Client: The target is a bacterial type II toxin-antitoxin system VapC family toxin.

Target sequence: MMLFDTCALLWVTLDPDSLTEEERNIALSDFEAGEAAVSSISFWEVGAKIKKNRIDIGMPLEEYIHKIHLFGGFEIIPVDEMIWMENIRLNWDHRDPADRTIVATAGLRGIPILTKDMTIRAYYPNQGWL

Starting nanobody, numbered sequentially along the chain: EVQLQASGGGLVQPGGSLRLSCAASGITFSKFLTSWYRQAPGKQREVVATIFAVGPTAYQDSVEGRFTISRDMAKNTVYLQMNSLKPEDTAVYFCNAVRESRGGLDYWGQGTQVTVSS

Consultant: All structures and binding changes here are computed, reflecting how a model judges each variant's interface, and none is measured.

Client: What happens in the first trial, with S101D and G104N in the binder's CDR3?

Consultant: Predicted affinity is far lower. Both original residues just brush the target's D56, and the variant has no reliable pose. An aspartate near D56 could be repelled, and replacing glycine could restrict the loop, but the two effects can't be separated.

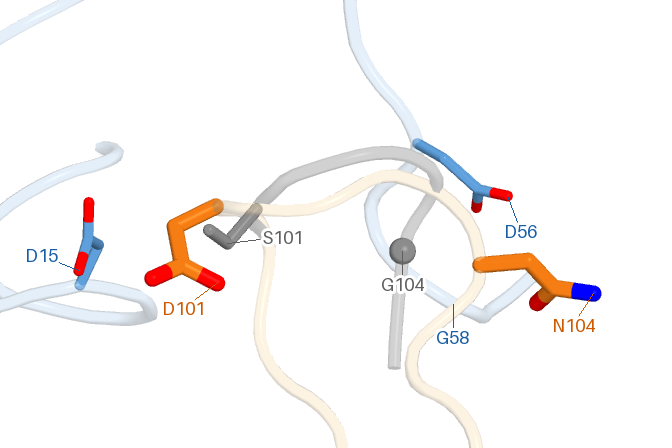
S101D and G104N near the target's D15, D56 and G58, with old side chains gray, new ones orange and target residues blue. In every panel, a dashed line is a polar contact in that particular model; the description keeps to bonds found in a majority of the models.

Client: What about L33D in CDR1 with L105V in CDR3?

Consultant: The pair gives much lower predicted affinity. The binder's L33 rests against the target's L14, while its L105 hardly reaches the target's G58. The new contacts are uncertain. Putting a charge against leucine seems the likelier problem, though neither mutation is tested alone.

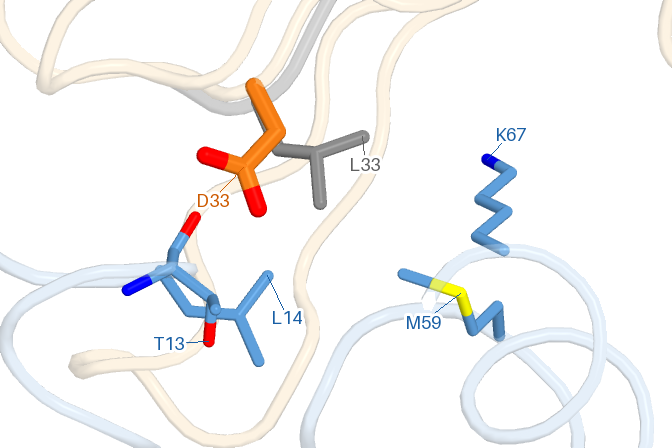
L33D, laid onto the reference pose, near the target's T13, L14, M59 and K67.

Client: And P56Q in CDR2?

Consultant: Predicted affinity is lower. The binder's P56 sits against the target's L28, F31 and F71, a hydrophobic patch. The glutamine variant can't be placed confidently, but its polar amide is plausibly a poor partner for those side chains.

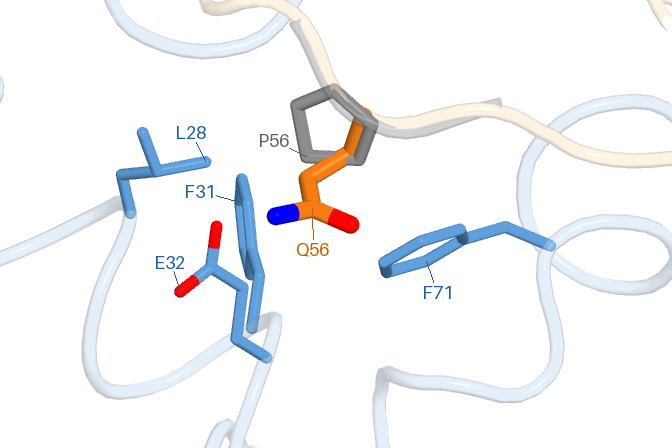
P56Q beside the target's L28, F31, E32 and F71.

Client: How does P56N fare alongside A58F, also in CDR2?

Consultant: Predicted affinity ends up far lower, with no dependable pose. Asparagine again offers an amide to the hydrophobic patch. The binder's A58 already touches the target's L70 and F71, so a phenyl ring may not fit. Either could be responsible.

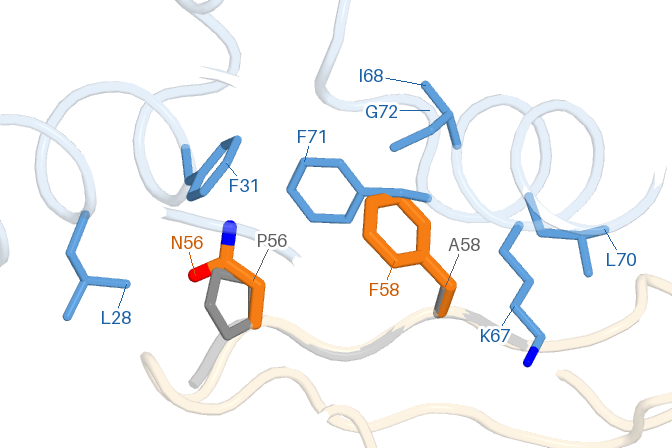
P56N and A58F, laid onto the reference pose, near the target's L28, F31, L70 and F71.

Client: What do G104L and D106Y do in CDR3?

Consultant: They leave predicted affinity much lower. In the reference, G104 grazes the target's D56 and D106 lies against the target's G58. Two bulkier side chains might crowd that target loop, although the model gives no trustworthy arrangement to confirm it.

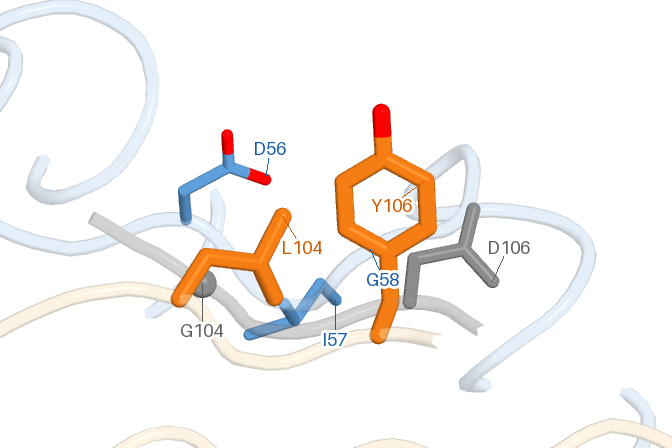
G104L and D106Y by the target's D56, I57 and G58.

Client: Suppose CDR1 takes S30A and L33V.

Consultant: Then predicted affinity is far lower. The binder's S30 only skims the target's P16, whereas its L33 contacts the target's L14. Valine stays hydrophobic but is shorter and branches closer to the backbone, so it may miss that contact. With an uncertain pose and S30A also present, this is only a guess.

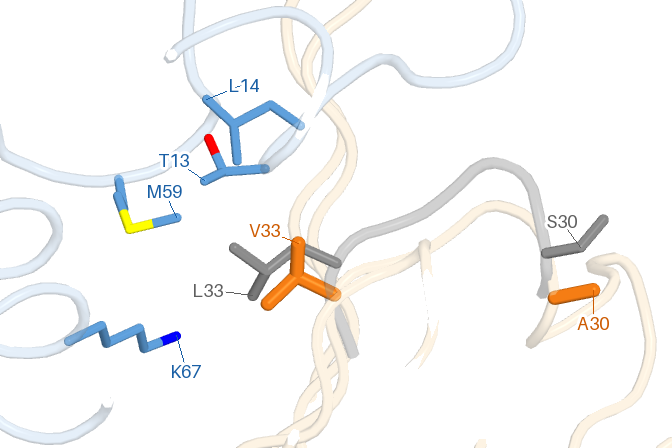
The S30A and L33V variant near the target's T13, L14, M59 and K67.

Client: What about G104W alone?

Consultant: It too has much lower predicted affinity, and no convincing pose. Glycine's faint contact with the target's D56 explains little. Perhaps the loop lacks room for tryptophan, or needs a backbone shape that glycine adopts easily.

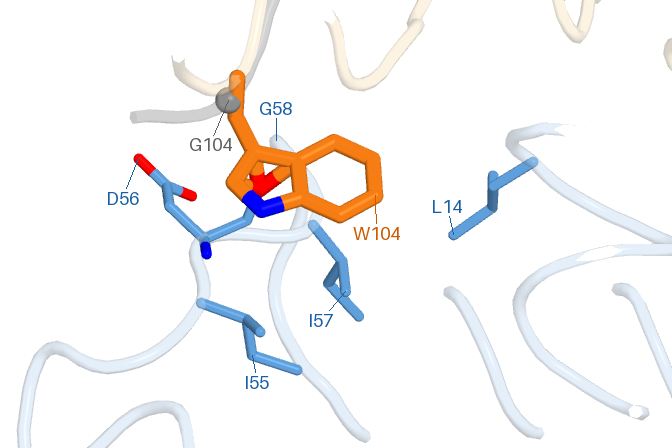
G104W near the target's L14, I55, D56, I57 and G58.

Client: How does S35Y in CDR1 turn out?

Consultant: Predicted affinity falls far lower. The binder's S35 hydrogen-bonds to the target's K67. Tyrosine keeps a hydroxyl but holds it much farther out, probably spoiling that geometry. Where it would settle is unresolved.

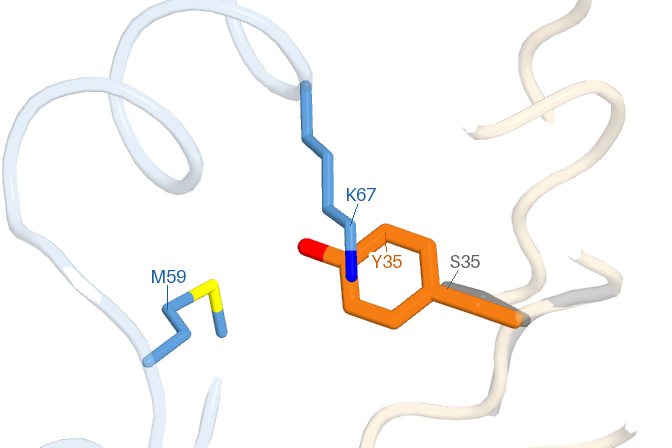
S35Y, laid onto the reference pose, with the target's M59 and K67.

Client: And G104T?

Consultant: Much lower predicted affinity results, again without a clear pose by the target's D56. Even a modest side chain fares badly. Together with the tryptophan result, this suggests that glycine's conformational freedom or lack of a side chain matters more than its slight contact implies.

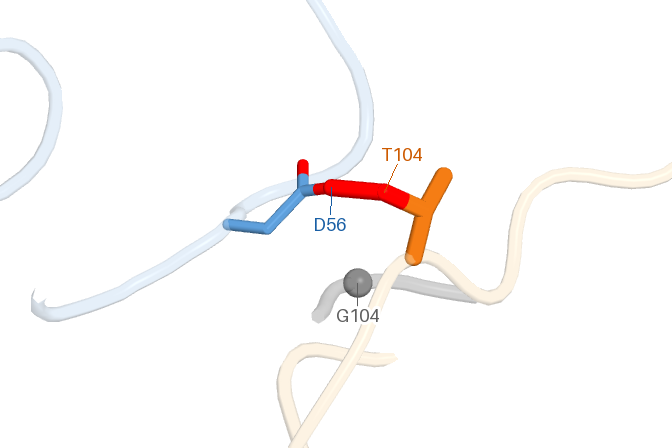
G104T next to the target's D56.

Client: What is the effect of R99L in CDR3?

Consultant: Predicted affinity comes out lower. The binder's R99 forms a salt bridge with the target's D17, which leucine cannot do. The variant's contacts are in doubt, but losing that charge pair is a reasonable explanation.

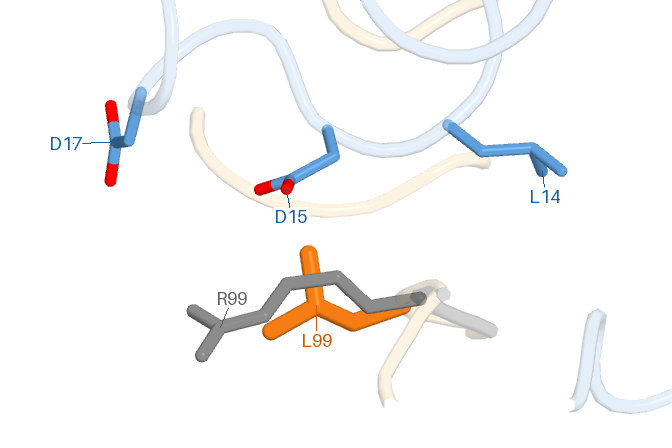
R99L near the target's L14, D15 and D17.

Client: What if S35R in CDR1 is combined with N96D in CDR3?

Consultant: For that pair, predicted affinity is far lower and the binder's placement is unsettled. S35 hydrogen-bonds to the target's K67, which the binder's N96 only just reaches. Aspartate could in principle attract the lysine, but arginine brings bulk and a like charge, which may outweigh any gain.

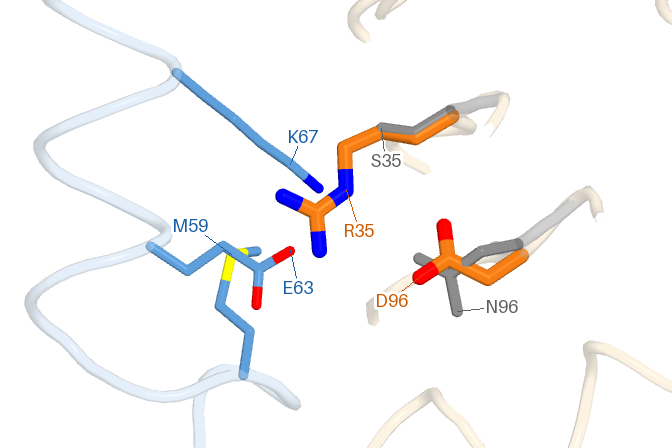
S35R and N96D, laid onto the reference pose, near the target's M59, E63 and K67.

Client: How about F52Y and V54W in CDR2?

Consultant: They make predicted affinity much lower, leaving no credible pose. The binder's F52 nestles among the target's T13, K67, I68 and F71, and its V54 meets the target's V12, R24 and F31. An added hydroxyl or a large indole could overfill these sites, but I can't say which.

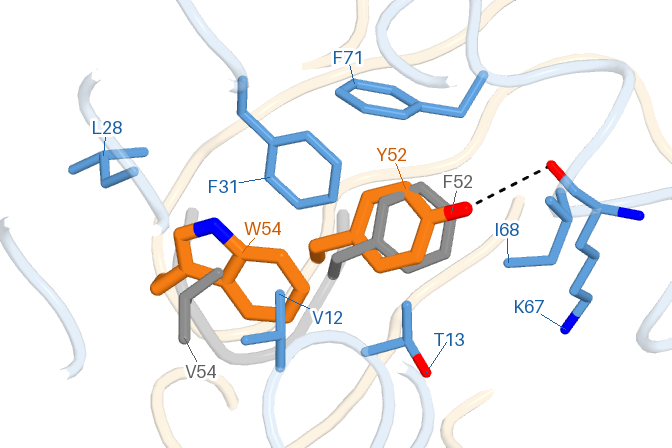
F52Y and V54W among the target's V12, T13, F31, K67, I68 and F71.

Client: What does P56M do?

Consultant: Predicted affinity is far higher, and this becomes the reference. Methionine keeps proline's contacts with the target's L28, F31 and F71, while the binder's V54 gains one with the target's P16. So small a change in contacts doesn't fully explain the gain. A flexible, nonpolar chain probably fits the patch more snugly, which would also account for the similarly long but polar glutamine faring worse.

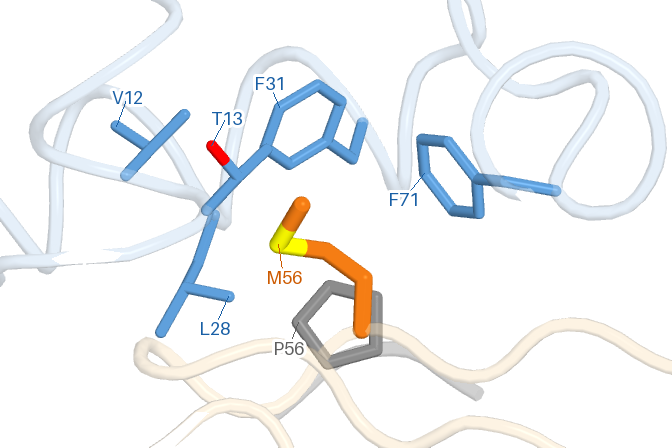
P56M with the target's V12, T13, L28, F31 and F71.

Client: With P56M carried forward, what about V98P in CDR3?

Consultant: Against the new reference, predicted affinity is much lower. The binder's V98 now lightly touches the target's L14, I57, G58 and M59, and the proline variant has no secure pose. Proline removes a backbone hydrogen-bond donor and constrains the chain, so it may distort the loop.

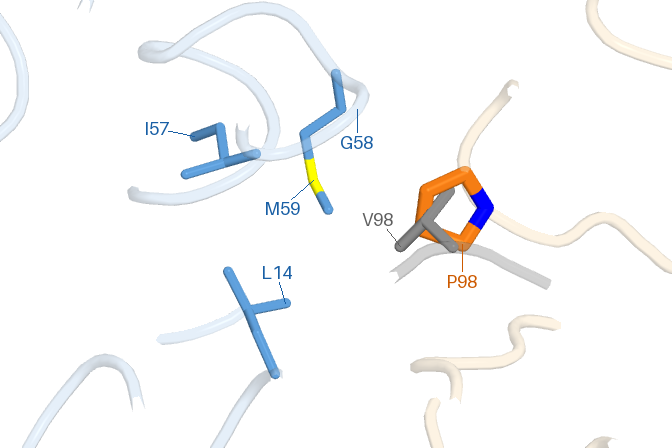
V98P near the target's L14, I57, G58 and M59.

Client: And V54A in CDR2 with D106N in CDR3?

Consultant: Predicted affinity is higher, so both mutations are kept. Alanine retains valine's packing and backbone hydrogen bond with the target's V12 but gives up the target's P16, R24 and L28. Where D106 scarcely met the target's G58, N106 hydrogen-bonds to its backbone, plausibly because an amide can donate a hydrogen bond and a carboxylate cannot.

Elsewhere, the binder's Y37, V47 and F52 gain packing with the target's K67, L70 and F74, respectively, while its F52, M56 and A58 lose the target's F71. The interface seems to shift, and neither mutation can take the credit alone.

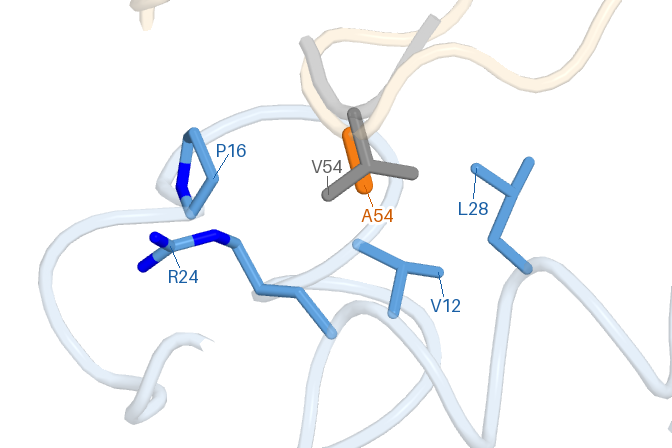
V54A with the target's V12, P16, R24 and L28.

Client: Which design is best overall?

Consultant: The one carrying V54A, P56M and D106N, with a confidently modelled interface and far higher predicted affinity than the start.

Its sequence: EVQLQASGGGLVQPGGSLRLSCAASGITFSKFLTSWYRQAPGKQREVVATIFAAGMTAYQDSVEGRFTISRDMAKNTVYLQMNSLKPEDTAVYFCNAVRESRGGLNYWGQGTQVTVSS

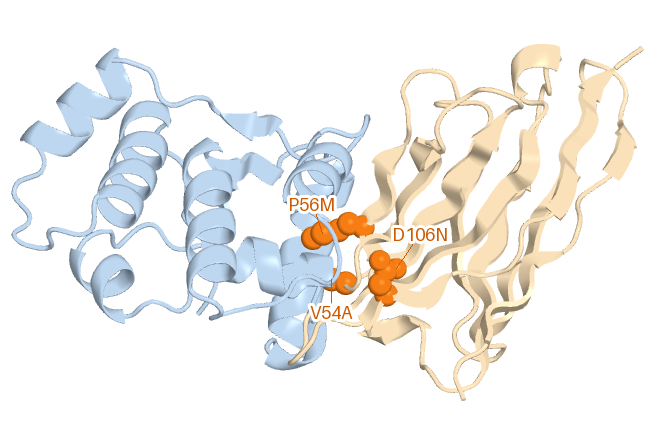
The whole final complex, with the target pale blue, the binder pale orange and side chains that differ from the start as orange spheres.

Client: So what does this target want from a binder?

Consultant: The predictions most clearly favor a flexible hydrophobic side chain at binder position 56, where methionine finally contacts the target's F4, V12, A27, L28 and F31. Nearby, the binder's F52 lies against the target's T13, K67, I68 and F74, and its small A53 and A54 make backbone hydrogen bonds to the target's V12. The binder's L33 covers the target's L14.

The favored polar contacts pair the binder's K31 and R99 with the target's D17, its S35 and Y37 with the target's K67, and Y37 also with the target's E63. In CDR3, the predictions favor glycine at 104, whose backbone now hydrogen-bonds to the target's D56, and asparagine at 106, though only tested together with A54.

They argue against polar amides at binder position 56, bulk at 35, proline at 98, losing the positive charge at 99 and replacing G104. More tentatively, since these mutations come only in pairs, they discourage replacing L33 or enlarging positions 52, 54 and 58.